Nanobody design against a YgiT-type zinc finger protein

The target was a YgiT-type zinc finger protein from Paenibacillus, possibly a single domain of it.

Target sequence: MSVKACVMCGSTNLKKVDIDYPLESDSVKSLKIPATKCCHCGEEYINGREVKVIEQIVKTLNEQAVGA

Starting nanobody, numbered sequentially along the chain: QVQLQESGGGLVQAGGSLRLSCAASGRTSSIYLMGWFRQAPGKEREFVATIGWNGGATYYTDSVKGRFTISRDNAKNTVYLQMNSLKPDDTAVYYCAATLFPIEWYGDEDGYSYWGQGTQVTVSS

Nothing was measured, and every structure and effect described here came from computational prediction.

The first design combined F101Y, D110V and G111M in the nanobody's CDR3. F101 lay against target Y21, I46, V51, I54 and E55, D110 rested on target G48 and K52, and G111 grazed target G48 and V51. Predicted affinity was far lower, and the starting sequence remained the parent. The complex could not be modelled reliably. One possibility is that methionine needed more room than the glycine site offered.

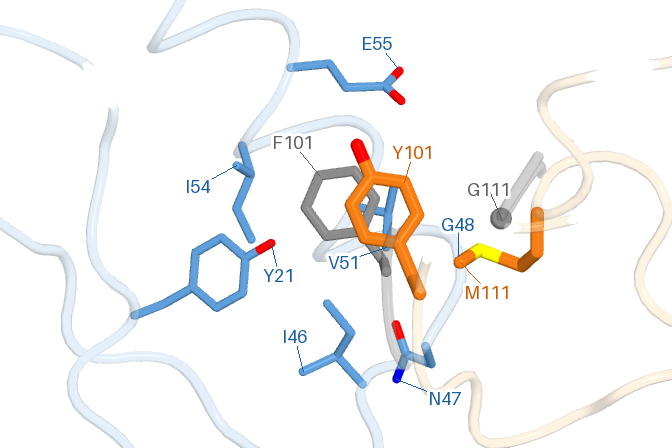
F101Y and G111M near target Y21, I46, G48 and V51, with old side chains in gray, new ones in orange and target residues in blue. In every panel, a dashed line is a polar contact in that particular model; only those that persist from model to model count as bonds in the text.

The next design paired F101Y with P102K and E104D. In the parent, P102 and E104 both made backbone hydrogen bonds with target I46, and E104 also touched target V3, Y45, I46 and N47 and hydrogen-bonded to T36. This design ranked higher and became the parent. Y101 kept the phenylalanine's contacts and added a hydrogen bond to target E55. K102 formed a salt bridge with target E43 and lay against Y45, while the shorter D104 lost the bond to T36. The backbone bonds survived, so the gain plausibly came from adding polar interactions around an intact core.

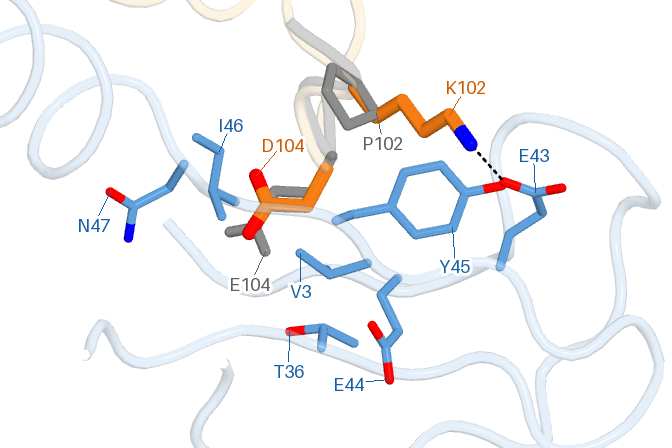
E104D and P102K beside target T36, E43, Y45 and I46.

A57N in CDR2 was then tried with D110K. A57 had no lasting contact with the target, and D110 sat on target G48 and K52. The pair was predicted to be neutral and was not kept. N57 found no partner, and K110 touched the same residues as the aspartate, suggesting that charge mattered little there.

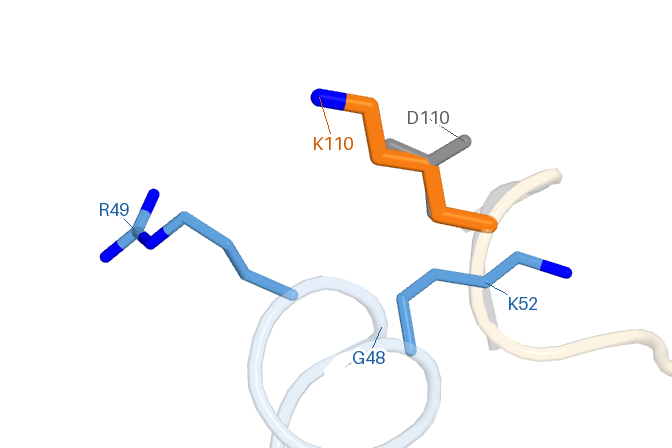
D110K near target G48, R49 and K52.

Y101I and K102H altered the tyrosine that spanned target Y21, I46, V51, I54 and E55 and the lysine that paired with target E43. The design scored far below the parent. No dependable binding geometry emerged. Isoleucine lacks the reach of an aromatic ring and histidine is mostly uncharged, so both interactions may have suffered.

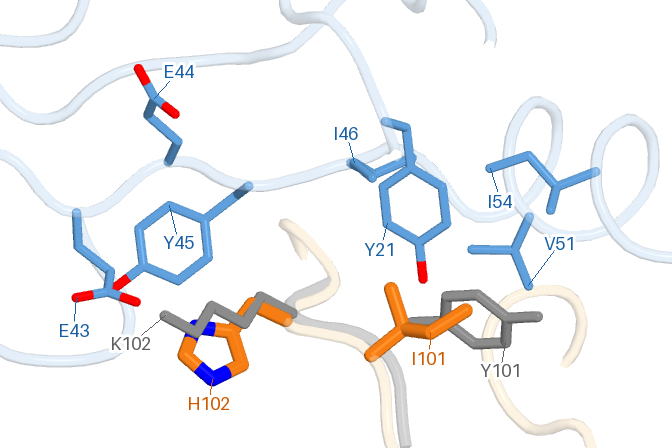
Y101I and K102H near target Y21, E43, Y45 and I46.

Another design carried Y59N, D110N and G111I. Y59, in CDR2, hydrogen-bonded to the backbone of target V7, while D110 and G111 faced target G48, K52 and V51. The combination was predicted to be strongly deleterious, and the model could not place the nanobody with confidence. A bulky residue at 111 may again have crowded the target helix, although shortening Y59 could also have contributed.

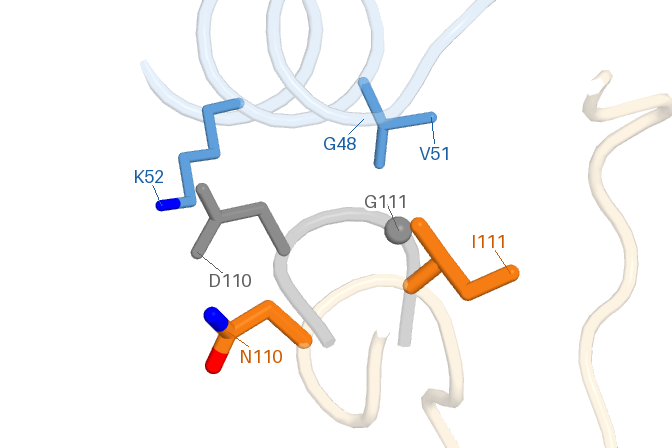
D110N and G111I beside target G48, V51 and K52.

Y101W, K102F and I103R changed consecutive CDR3 residues. Y101 covered the patch around target I46 and V51, K102 paired with target E43, and I103 lightly brushed target V7, Y45, I46 and V51. Predicted affinity fell sharply, and the binding mode was uncertain. Phenylalanine cannot form a salt bridge, and arginine brought charge into largely nonpolar surroundings, either of which could have been costly.

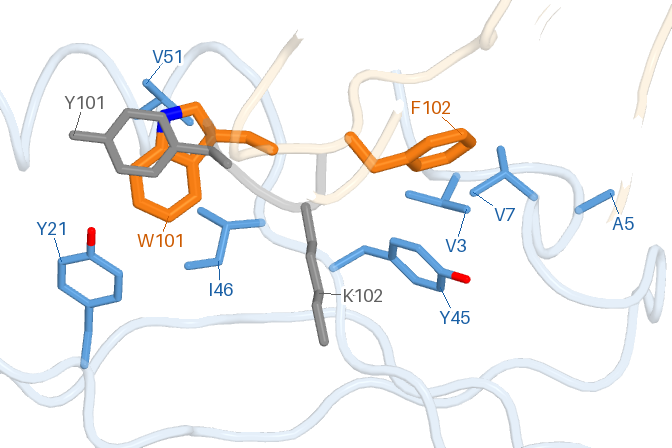
Y101W and K102F near target V7, Y21, Y45 and I46.

Y101V came next, with D108T and D110Q. Besides the tyrosine's broad contact, these mutations involved a hydrogen bond from D108 to the backbone of target G48 and the contact of D110 with target G48 and K52. The design ranked far lower. V101 reached only target I46 and V51. T108 touched target G48 and R49 without the hydrogen bond, Q110 shifted to R49, and D104 lost its packing against target I46 and N47. The loop appeared to have resettled, perhaps because valine left much of the tyrosine's site empty.

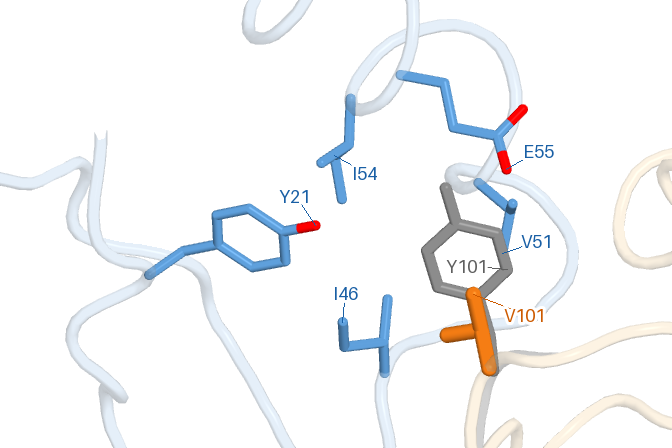
Y101V with target Y21, I46, V51, I54 and E55.

D110K was tried again, now with N54S in CDR2. Nanobody N54 made no persistent contact, and D110 still rested on target G48 and K52. Predicted affinity was essentially unchanged, and the parent stayed. S54 did not engage the target and K110 kept the aspartate's neighbours, again suggesting tolerance of either charge.

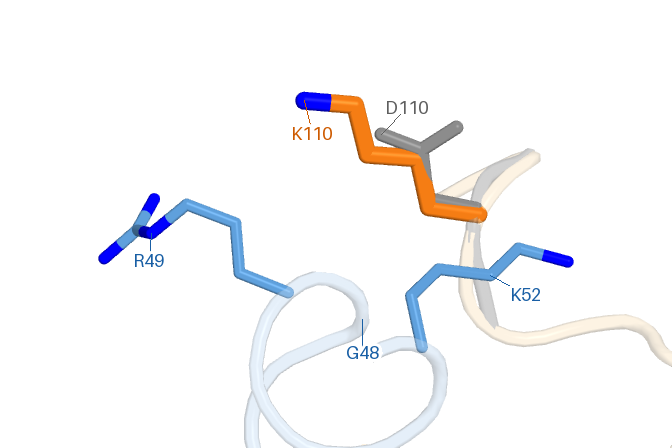
D110K alongside target G48, R49 and K52.

Y59F, Y101W and I103V were chemically conservative mutations. Y59 bonded to the backbone of target V7, Y101 filled the patch between target Y21 and E55, and I103 made only glancing contacts. This design scored below the parent. W101 kept the tyrosine's partners, including the hydrogen bond to target E55, and V103 behaved much like isoleucine. F59 touched target V7 but had no hydroxyl to bond with its backbone. That loss was the most visible explanation, though it was not tested alone.

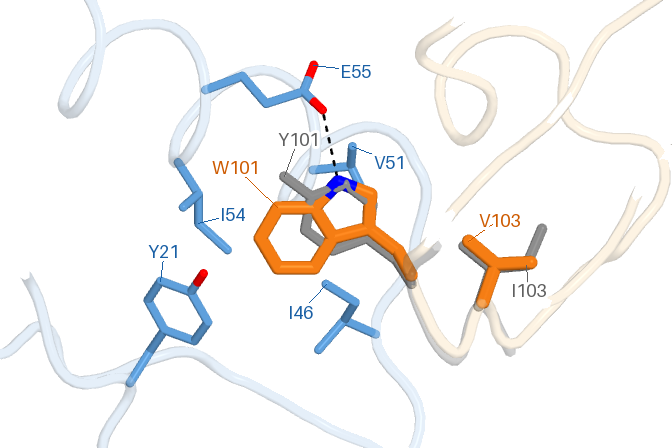
Y101W and I103V near target Y21, I46, V51 and E55.

The following design contained I103L, G111A and S113R. I103 and G111 only skimmed the target, both near its V51, and S113 hydrogen-bonded to target E55. Predicted affinity was lower. L103 changed little, A111 pressed against target V51, and R113 formed a salt bridge with E55, but D110 lost contact with target G48. Even a methyl group at 111 may have nudged the loop away from the helix, and the new salt bridge did not ensure a better design.

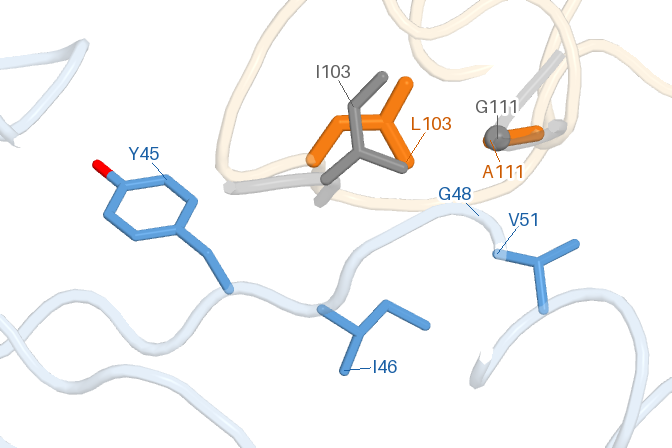
I103L and G111A beside target Y45, I46, G48 and V51.

Y59R, D108L and S113R replaced residues that hydrogen-bonded, respectively, to the backbone of target V7, the backbone of G48 and the side chain of E55. The design ranked far below the parent and gave no trustworthy complex. Disturbing these separate polar anchors together may have been too much, but their individual costs remained unknown.

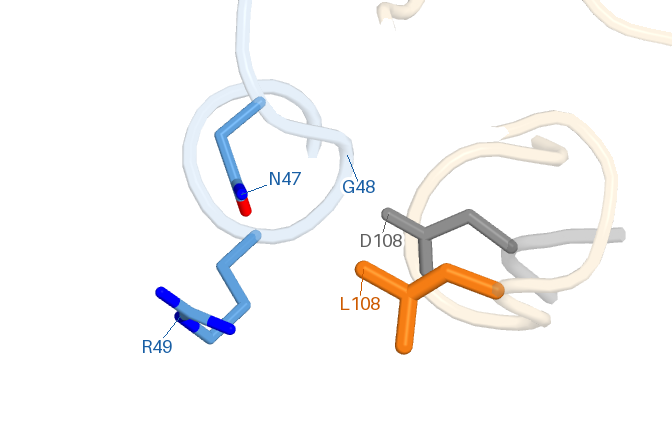
D108L near target N47, G48 and R49.

G52L and A57N in CDR2 were combined with W105D in CDR3. Nanobody G52 and A57 had no stable target contacts, and W105 lay against target M1. The set was predicted to be beneficial and was carried forward as the parent. L52 now touched target V7, and N57 hydrogen-bonded to the backbone of target M8, while D105 made no lasting contact. CDR2 had seemingly gained a better hold on this target loop, and the contact with M1 appeared dispensable. Since N57 had been idle earlier, its bond may have depended on the accompanying mutations.

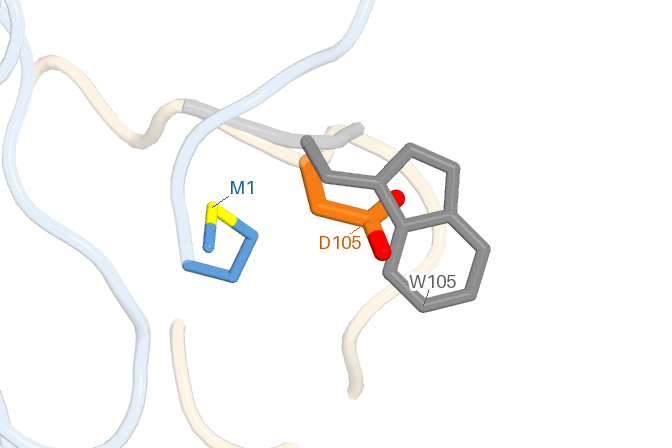
W105D near target M1.

From this parent came L52Y, Y101V and S113D. L52 touched target V7, and S113 bonded to target E55. Y101 still covered its patch, though now without the hydrogen bond to E55. Predicted affinity was much lower. Y52 moved to target M8 and N57 gained a bond to the V7 backbone, but V101 again reached only target I46 and V51. D113 placed a negative charge next to target E55, so repulsion probably compounded the lost packing.

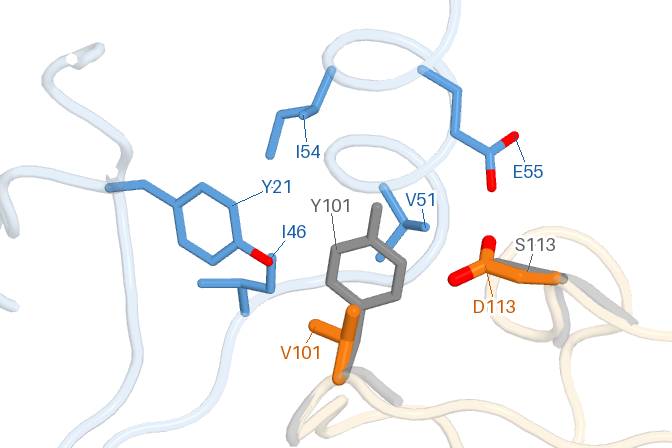
Y101V and S113D near target Y21, I46, V51 and E55.

The same positions, facing target V7, the patch around I46 and the side chain of E55, then received L52V, Y101D and S113K. The design ranked lower. V52 touched target M8, and K113 lay along target V51 and E55 without a salt bridge. D101 hydrogen-bonded to target Y21 and still touched I46 and V51, but lost I54 and E55, while D104 left target Y45. A small charged residue was probably a poor substitute for a ring on this mostly hydrophobic surface.

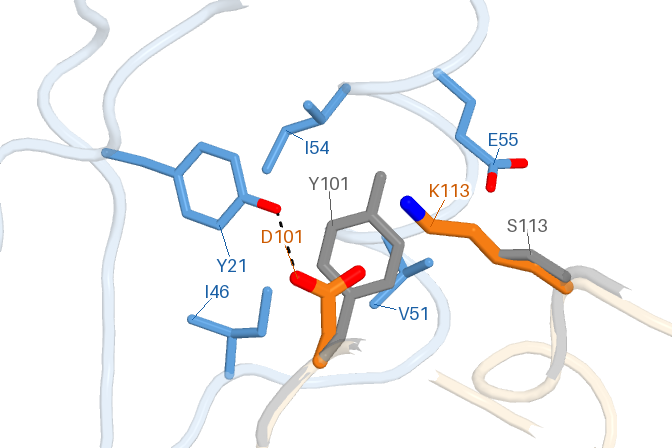
Y101D and S113K near target Y21, V51, I54 and E55.

D108T was next paired with D110K. By now D108 only grazed target G48, and D110 rested on target G48 and K52. The design scored above the parent and replaced it. T108 had no regular partner, while K110 stayed on target G48 and used its backbone to hydrogen-bond to K52. Elsewhere, D105 gained a hydrogen bond to target N47 and N57 one to the V7 backbone, as D104 released target V3 and N47. Removing acidic side chains may have let the loop settle differently. D110K had appeared in neutral designs and D108T in a strongly deleterious one, so the predicted benefit probably depended on context.

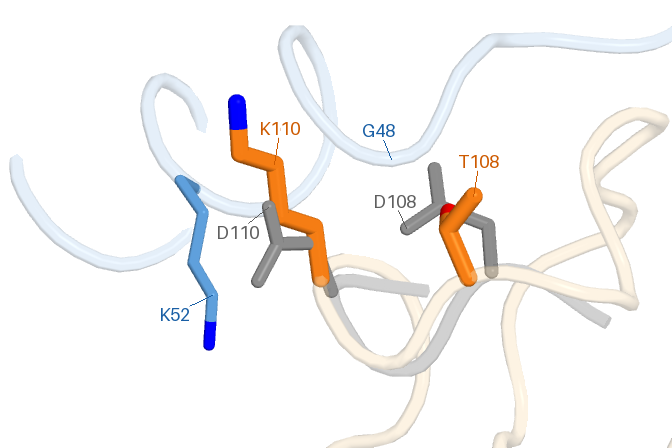
D110K and D108T near target G48 and K52.

Y101V was then combined with K110H. Y101 spanned target Y21, I46, V51, I54 and E55, and K110 contacted target G48 and K52. The pair was predicted to be deleterious and was dropped. V101 once more reached only target I46 and V51, and H110 touched G48 and R49 without the bond to K52. The reduced coverage seen in each valine design was a likely contributor.

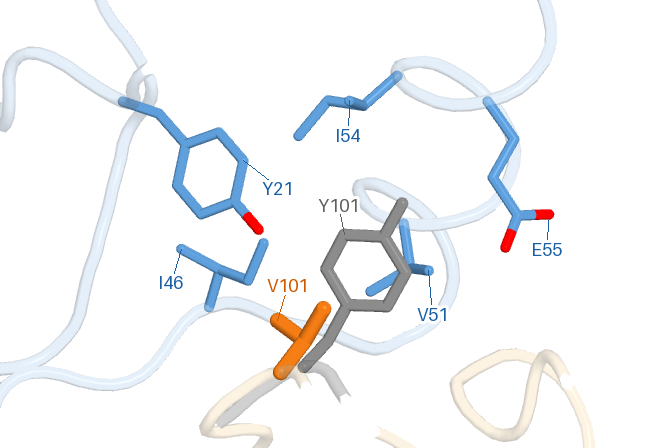
Y101V against target Y21, I46, V51, I54 and E55.

The best design overall carried G52L, A57N, F101Y, P102K, E104D, W105D, D108T and D110K. It ranked far higher than the starting nanobody, and its interface was predicted with confidence.

Final sequence: QVQLQESGGGLVQAGGSLRLSCAASGRTSSIYLMGWFRQAPGKEREFVATILWNGGNTYYTDSVKGRFTISRDNAKNTVYLQMNSLKPDDTAVYYCAATLYKIDDYGTEKGYSYWGQGTQVTVSS

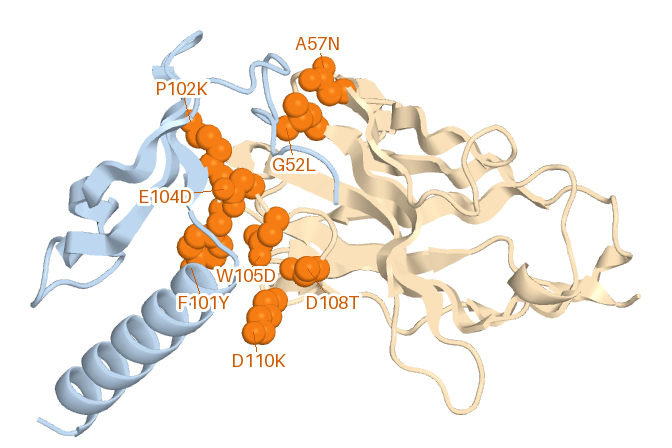
The whole final complex, with the target in pale blue, the nanobody in pale orange and side chains that differ from the start as orange spheres.

For this target, the predictions favored an aromatic residue at nanobody position 101, with tyrosine in the best design, covering target Y21, I46, V51, I54 and E55. Beside it, positions 102 and 104 paired their backbones with target I46, with lysine at 102 meeting target E43 and aspartate at 104 meeting target K4 in the final model. Small polar side chains suited the edges, with D105 bonding to target N47 and the G48 backbone, and S113 to E55. Position 110 accepted either charge, its lysine form bonding to target K52 through the backbone. The target's V7 and M8 offered another foothold, favoring nonpolar contact from L52 and Y106 and hydrogen bonds to their backbone from N57 and Y59.

The predictions disfavored designs with a small or aliphatic residue at 101, any side chain in place of G111, loss of the lysine at 102 or the tyrosine at 59, or an acid at 113 beside target E55. Because mutations always came in groups, these preferences are inferences from recurring patterns and modelled contacts.